Side chains at the interface of an OmpH minibinder

The starting design was a 79-residue minibinder that laid its first and third helices against a helical stretch of its target, an OmpH family outer membrane protein from Alphaproteobacteria. All structures and binding changes described here were predicted by computer, with nothing measured at the bench.

Target sequence: MRLCDGAGLFLLGAASLLAAPFPAPLHAQQSLGFAFGEPVGDRTSQAGRALRTIDEERLFQQSEFGQRVAREIERASRALEAQNDELLAELTAREAELTEQRGSMTLEEFRAAAVEFDVKAETTRREQAEKRQRLVQFEEAERRRFFTSVAPVLQEVLAQAGAQILIDARAVLIGVPGMDMTPEAIAAIDEVLGDGGEPAFPLNLP

Starting binder: MERYFRKLRLLIYMAFQQVSKDGKYVKFKVDLKDYPNLREEAKRAGGVSIEERGNYIIMSKEDYEKLRKYLREERFKLL

The predicted pose of the binder on its target:
């Protein structure tokens, strides 16, 4: 590993205050300033600070953006289910009417009514299926918009932590608790994006 | 005429199906009191495989379309 990476940081770090308290200074401080090489609670190596982890799914699920998407989907899903219950009752009532009226109809009248009902039932099936597909499309579009918007926020969070590599937490076999930046990333995402504003397209439904 | 209305009732329940996220499976609610012959109709439709979970019937999307097509066609033959 070359030290070229650190050189650029030092220029900016000097302006922003080196989080590195050396020392800068000469460690000519005396006496009790001697560290016997004994580790103390801040023994994180340079390599250890280069890596951080984030749980991508938690970014969406726990952000204001993702929570707004979930609320919109839940509201629309409940409205669609209520509409389905009403449509089912309507179709069932229509079937009962045809059953009751069968004895007072000619075969031609009944056949015409049966064809009309079949068209209505098939149209209902198709329209309700399209609404369910729109729910799926909305979630997918909002998730895409989220992760597109989040990328520069994550780059900034990573830079402020002095790290270079961000790894999905699910790809890590073993890691220490200090590597996880998910809470900080969520906080930064919420500060920058809020709930994400206007969705990619309106959901609405029934 | 009783056979006609039995097939009609199943088609009404099937109109309110839900599709799995991967698009491979379909489920819908059925009141089994209204359609006790569901498994027999599934066999007649070409061996449609069904799974019952609570008040739901689950099948592949392919089998759902087979059953729906069979019921629509056979229903009109009864007129």
């Amino acid at each position: 590993m070359r030290l070229c990476d650190g050189a650029g940081l030092f220029l900016l770090g000097a302006a922003s205050l080196l989080a590195a308290p050396f020392p800068a200074p000469l460690h000519a401080q005396q006496s009790l300033g001697f560290a016997f090489g004994e580790p103390v609670g801040d023994r994180t190596s340079q390599a250890g600070r280069a890596l951080r982890t984030i749980d991508e799914e938690r970014l969406f699920q726990q952000s204001e953006f993702g929570q707004r998407v979930a609320r919109e989907i839940e509201r629309a899903s409940r409205a669609l289910e209520a509409q389905n219950d009403e449509l089912l009752a309507e179709l069932t009532a229509r079937e009962a009417e045809l059953t009751e009226q069968r004895g007072s109809m000619t075969l031609e009248e009944f056949r015409a009514a049966a064809v009309e009902f079949d068209v209505k039932a098939e149209t209902t099936r198709r329209e309700q299926a399209e609404k369910r597909q729109r729910l799926v499309q909305f979630e997918e579009a909002e998730r895409r918009r989220f992760f597109t918007s989040v990328a520069p926020v994550l780059q900034e969070v990573l830079a402020q932590a002095g790290a270079q590599i961000l790894i999905d937490a699910r790809a890590v076999l073993i890691g220490v608790p200090g590597m996880d930046m998910t809470p900080e990333a969520i906080a930064a995402i919420d500060e920058v994006l809020g709930d994400g504003g206007e969705p990619a397209f309106p959901l609405n439904l029934p | 005429m009783e056979r006609y209305f039995r097939k009609l009732r199943l088609l009404i329940y099937m109109a309110f199906q839900q599709v799995s996220k991967d698009g491979k499976y379909v489920k819908f609610k059925v009141d089994l009191k209204d359609y006790p012959n569901l498994r027999e109709e599934a066999k007649r439709a070409g061996g449609v495989s069904i799974e019952e979970r609570g008040n739901y019937i689950i099948m592949s999307k392919e089998d759902y379309e087979k059953l729906r097509k069979y019921l629509r066609e056979e229903r009109f033959k009864l007129l």

On the binder's first helix, Tyr4 and Phe5 rested on the target's Phe110, while Leu8 and Ile12 met its Phe117. Just beyond that helix, Phe16 lay among target leucines 87, 88 and 91. The third helix presented Arg68, Arg72 and Arg75 to a charged patch formed by the target's Asp118, Glu122 and Arg125. Each variant was made from, and compared with, the best design so far, called the parent.

Y64L was predicted to diminish binding sharply. Tyr64, on the third helix, had only grazed the target's Arg125, yet with leucine there the binder could not be placed reliably. So faint a contact does not explain so large a loss.

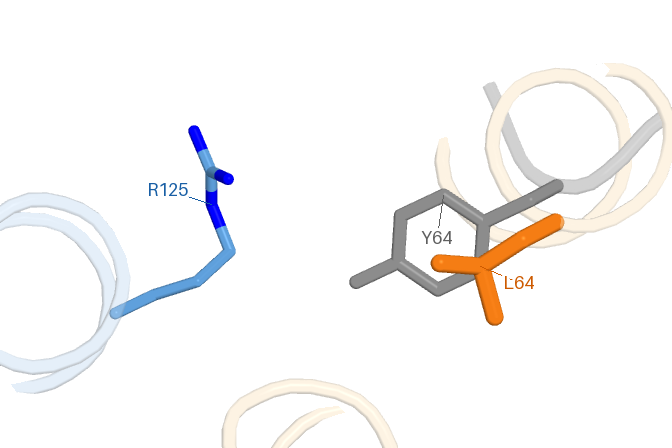
Y64L beside target Arg125, with the old side chain in gray, the new one in orange and the target in blue. These views use one predicted model apiece and draw its polar contacts as dashes; some don't hold up in repeat predictions, and the text doesn't count them.

With Q17D and F76G together, the modelled interaction got weaker. Asp17 formed a salt bridge with the target's Arg132 in place of a backbone hydrogen bond, but Gly76 gave up the phenylalanine's packing against target Ala114, Val115 and Asp118. That loss, along with glycine's tendency to loosen helices, may have outweighed the new charge pair.

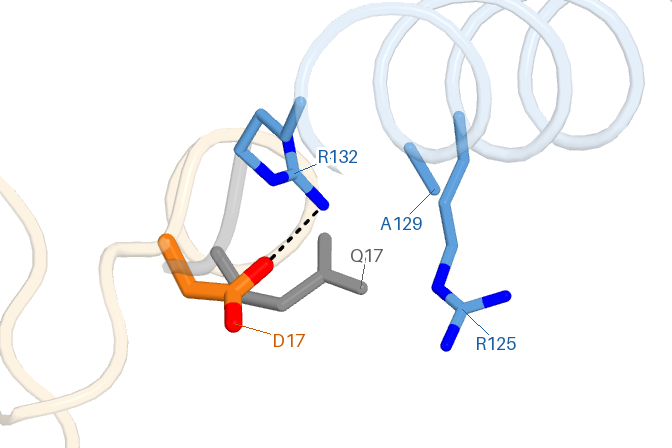
Q17D with target Arg125, Ala129 and Arg132.

R9K was predicted to be neutral. Lysine on the first helix still leaned on the target's Glu95 but lacked arginine's salt bridge to it. Either that bridge mattered little, or gains elsewhere, including one from binder Arg72 to target Glu122, made up for it.

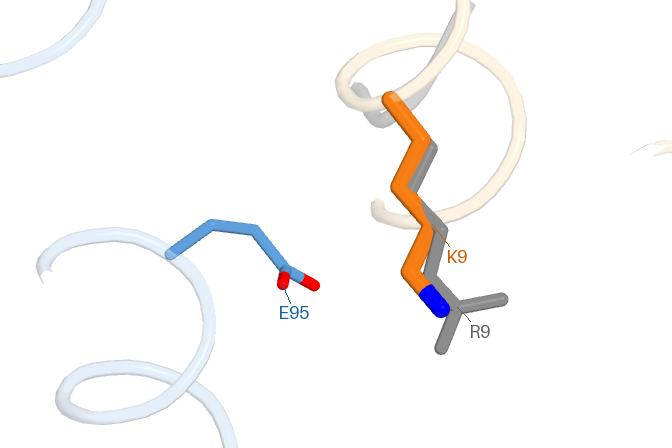
R9K next to target Glu95.

The pair R68K and R72I scored far below the parent. These arginines had formed salt bridges with the target's Glu122 and Asp118, respectively, and without them no dependable binding arrangement emerged. Lysine shortened one charged side chain and isoleucine removed the other charge, but their effects could not be separated.

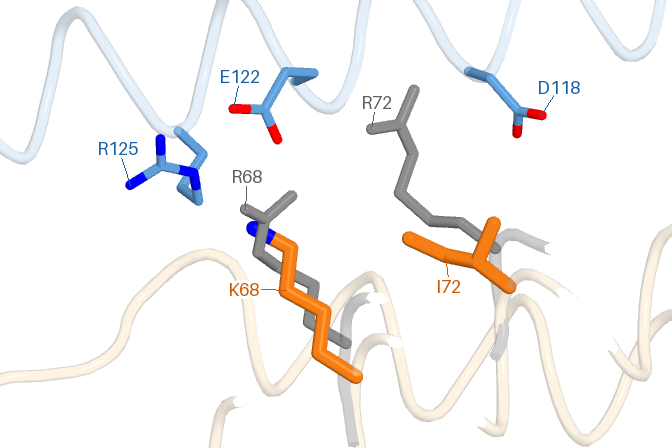
R68K and R72I facing target Asp118, Glu122 and Arg125.

The R68L variant was expected to be a weaker binder. Leucine lost the salt bridge to target Glu122 and hardly reached Arg125, and the binder adopted a different orientation. A purely hydrocarbon side chain seemed a poor match for this charged surface, even though it removed a positive charge from beside Arg125.

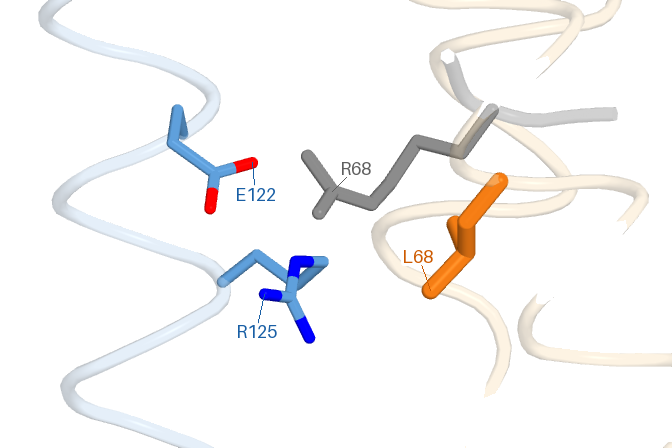
R68L with target Glu122 and Arg125.

L79F, at the binder's C-terminus, was predicted to be deleterious. Phenylalanine kept leucine's contacts with target Phe110 and Arg111 and added Ala114, but the binder shifted. Making room for the ring may have cost more than the extra packing returned.

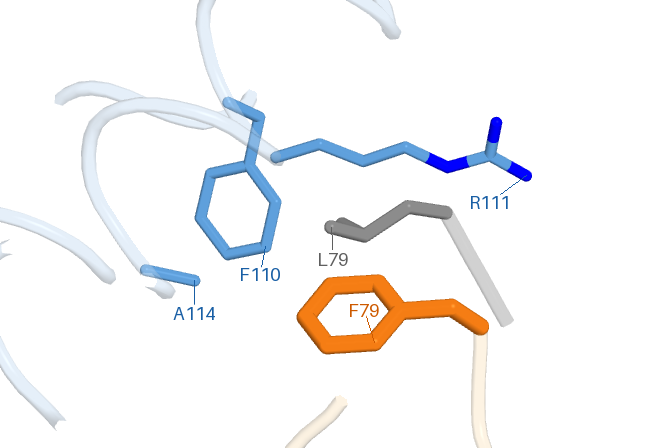
L79F near target Phe110, Arg111 and Ala114.

Combining V19I with R75M was predicted to boost binding. Loop position 19 had no lasting target contact before or after, and Met75 only brushed the target's Asp118, where arginine had made a salt bridge. Elsewhere, binder Arg72 gained a salt bridge to Glu122 and Leu79 reached Ala114. Thinning out the third helix's arginines may have let Arg72 settle better, though neither substitution was tested alone. This variant became the parent.

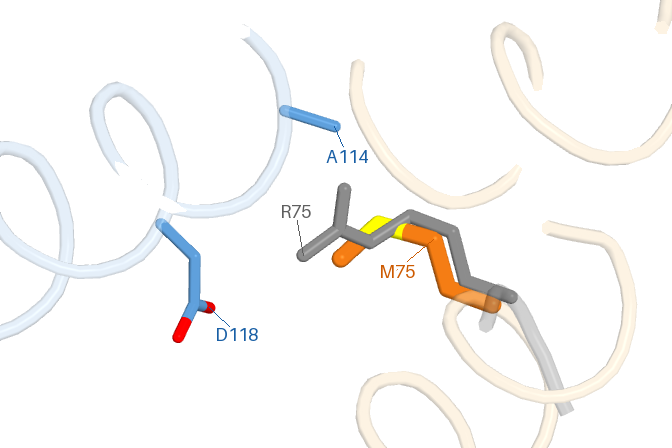
R75M with target Ala114 and Asp118.

R68Y made the modelled interaction stronger and was carried forward. Tyrosine replaced the salt bridge to target Glu122 with a hydrogen bond and still lay against Arg125, now without charge repulsion. Arg125 also gained a hydrogen bond from binder Tyr64 and a salt bridge from binder Glu65, although Arg72 let go of Glu122. Unlike leucine, tyrosine apparently had the reach and the polar tip to engage both target residues.

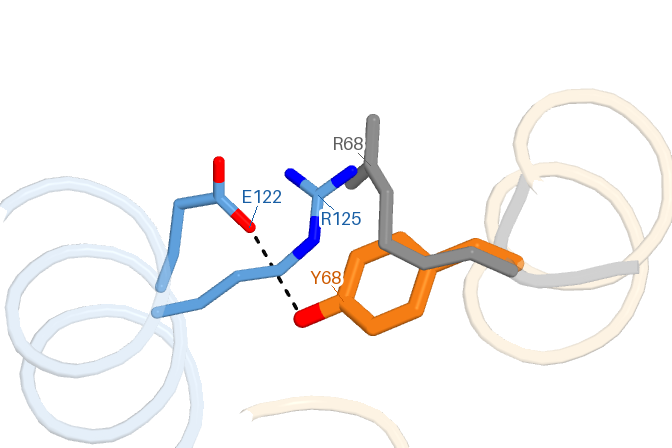
R68Y beside target Glu122 and Arg125.

Y4M with F16L was predicted to be strongly deleterious. Met4 still touched the target's Phe110, but without an aromatic ring. Leu16 kept target Asn84, Leu87 and Leu88 while losing Leu91 and Thr124, and binder Phe5 came away from Leu98. Poorer packing at either end of the first helix could have been responsible.

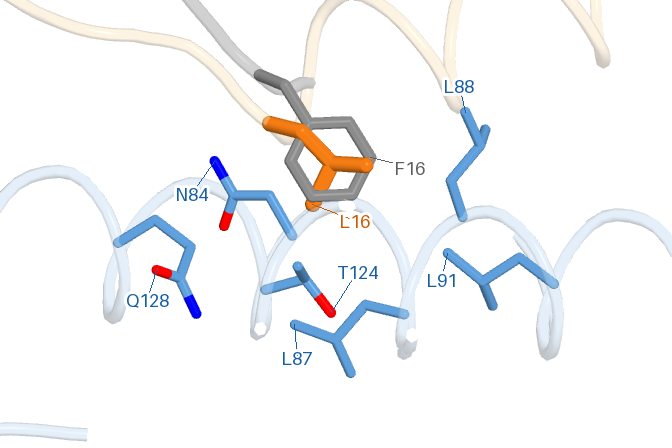
F16L among target Asn84, Leu87, Leu88, Leu91, Thr124 and Gln128.

The variant carrying L8R and Q17V scored above the parent and replaced it. Leu8 had rested on target Glu95 and Phe117, whereas Arg8 kept Phe117 and formed a salt bridge with Asp118. Arginine's long stem and charged tip plausibly suited a spot where an aromatic ring adjoins an acid. Val17, like the glutamine before it, only skimmed the target. The binder also shifted, bringing its Gln18 to target Glu81 and its Ile19 to Arg132, so the gain could not be assigned to Arg8 alone.

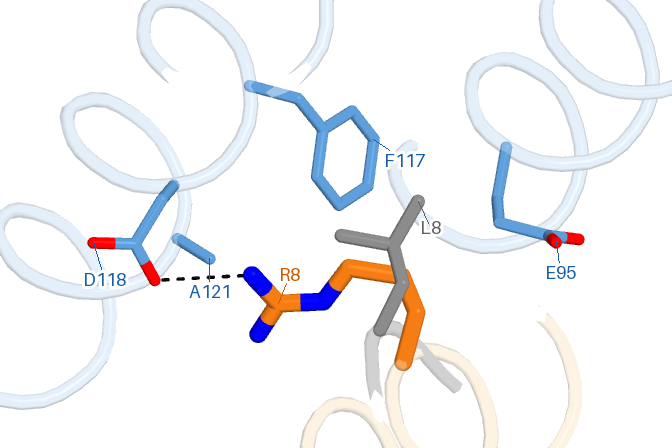
L8R with target Glu95, Phe117, Asp118 and Ala121.

F16I left the modelled interaction essentially unchanged, and the parent stayed. Isoleucine held on to target Asn84 and Leu88 but lost Leu87, Leu91 and Thr124. The large ring thus appeared dispensable, hinting that Y4M had contributed to the earlier loss, although both the parent and the replacement at position 16 differed.

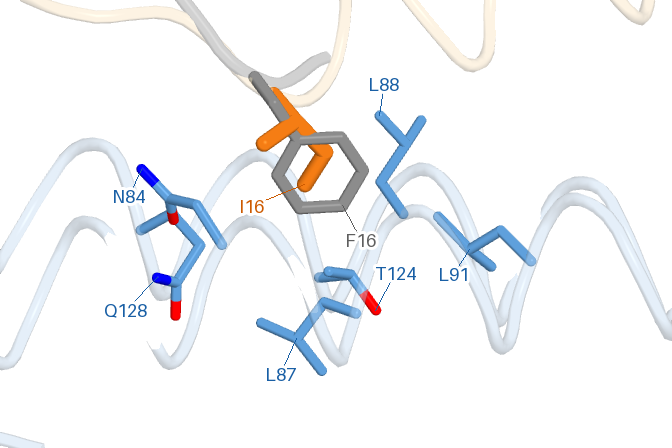
F16I among target Asn84, Leu87, Leu88, Leu91, Thr124 and Gln128.

Together, I19K and K21E scored about level with the parent and were not kept. Lys19 exchanged isoleucine's packing on target Arg132 for a glancing contact with Gln133, and position 21 engaged the target in neither form. These loop positions seemed tolerant of charge changes.

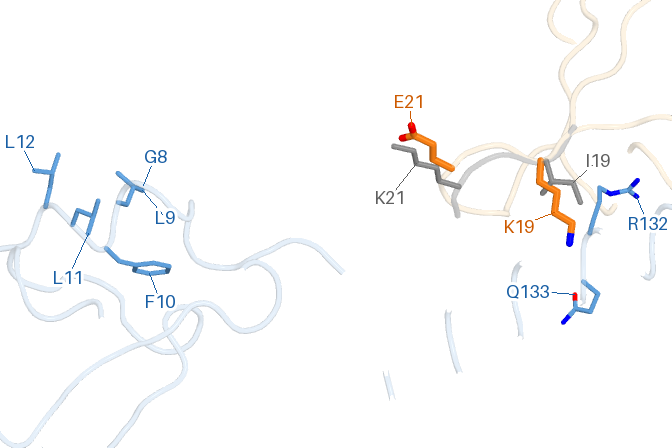
I19K and K21E with target Gly8 through Leu12, Arg132 and Gln133.

Y4R plus Y13L was expected to give a much weaker binder. Arg4 remained on target Phe110 but brought a positive charge close to Arg102, while Leu13 scarcely reached the target's Leu88, where tyrosine had packed. Binder Met1 also lost Phe110, Phe5 lost Leu98, and Gln18 lost its hydrogen bond to Glu81. Repulsion and looser packing may both have contributed.

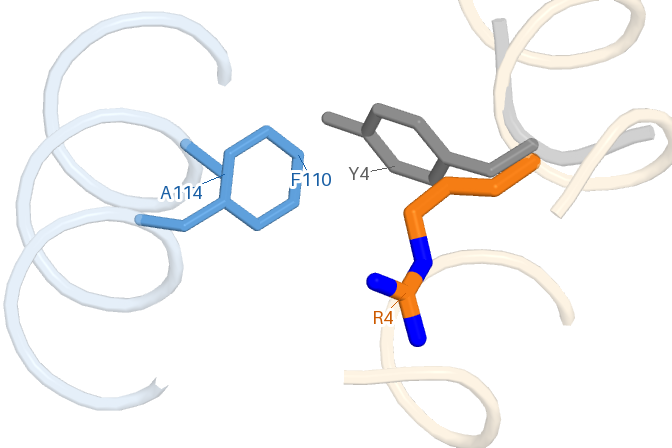
Y4R near target Phe110 and Ala114.

K27F made no appreciable difference to predicted binding and was set aside. Neither lysine nor phenylalanine at this position, on the binder's first strand, kept up any contact with the target.

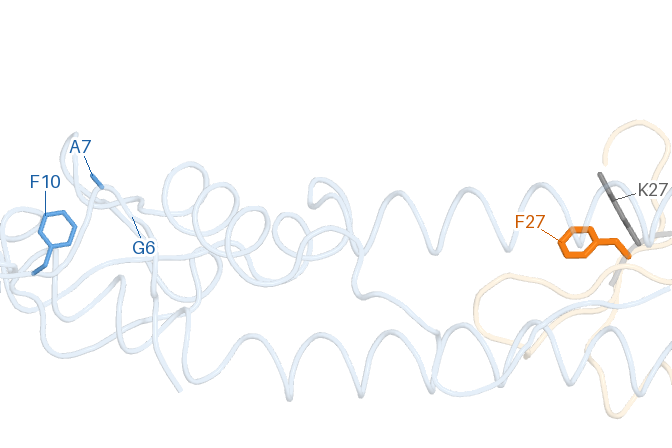
K27F with target Gly6, Ala7 and Phe10.

Pairing F5W with R72K weakened the modelled interaction. Trp5 kept target Leu98, Thr99 and Phe110 but traded Arg102 for Glu95. Lys72 preserved the salt bridges that Arg72 made in this parent, to target Asp118 and Glu122. With those intact, the bulkier tryptophan was the likelier cause, though binder Tyr68 also stopped packing against Glu122.

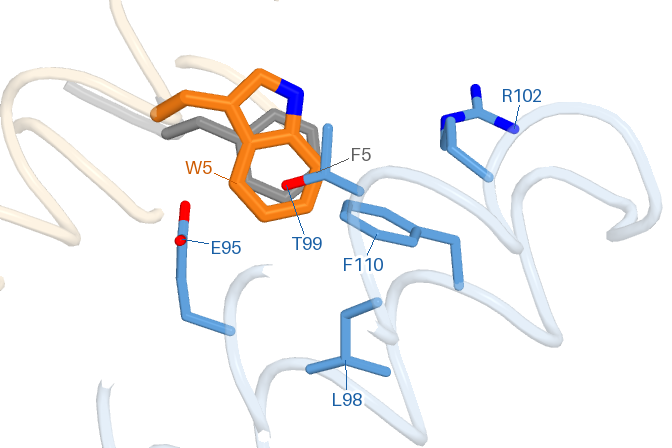
F5W among target Glu95, Leu98, Thr99, Arg102 and Phe110.

A15I with R72K was predicted to be neutral and was not adopted. Ile15 extended alanine's contact with target Arg125 to Ala121 and Thr124, and Lys72 again paired with both acids. This pointed further toward Trp5 as the liability in the previous variant, unless Ile15 was masking a cost of the lysine.

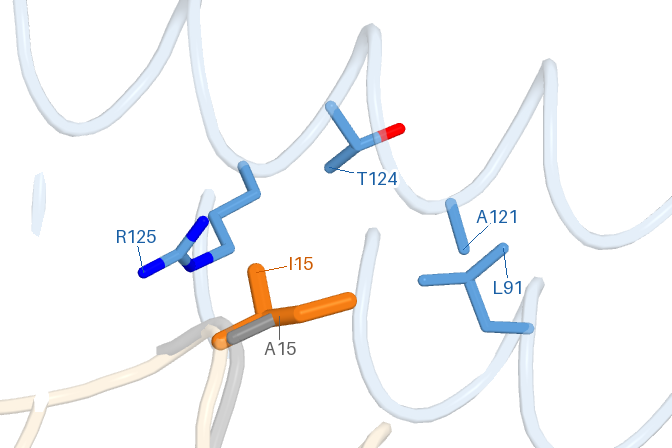
A15I with target Leu91, Ala121, Thr124 and Arg125.

The best design overall carried L8R, Q17V, V19I, R68Y and R75M. Its interface was modelled with confidence, and it was expected to be a far stronger binder than the starting design.

Final binder: MERYFRKRRLLIYMAFVQISKDGKYVKFKVDLKDYPNLREEAKRAGGVSIEERGNYIIMSKEDYEKLYKYLREEMFKLL

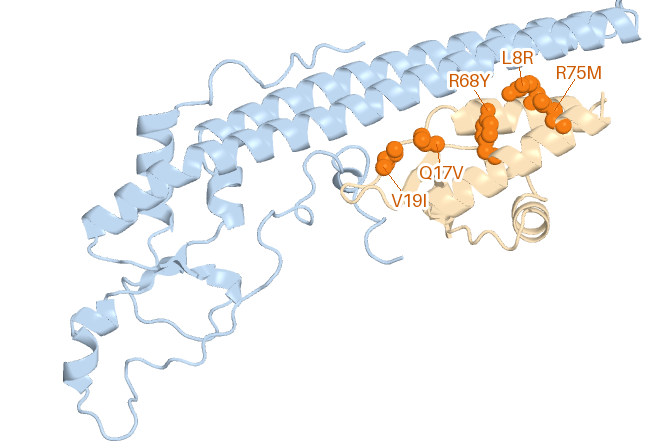
The final complex, with the target in pale blue, the binder in pale orange and the substituted side chains as orange spheres.

Against this target, the predictions favored hydrophobic packing along the binder's first helix: Tyr4 and Phe5 on target Phe110, Ile12 on Leu91 and Phe117, Tyr13 on Leu88, and phenylalanine or isoleucine at position 16. At the charged patch they favored positive side chains at binder positions 8 and 72 facing the target's acids, and an uncharged, hydrogen-bonding aromatic at 68, with Tyr64 and Glu65 helping to surround target Arg125. Position 75 did not need a charge, and Phe76 and Leu79 completed the packing.

The clearest things to avoid were leucine at binder position 64 or 68 and phenylalanine at 79. Paired substitutions also cautioned against losing the rings at 4, 13 or 76, enlarging Phe5, removing the charge at 72, or placing a positive charge near target Arg102.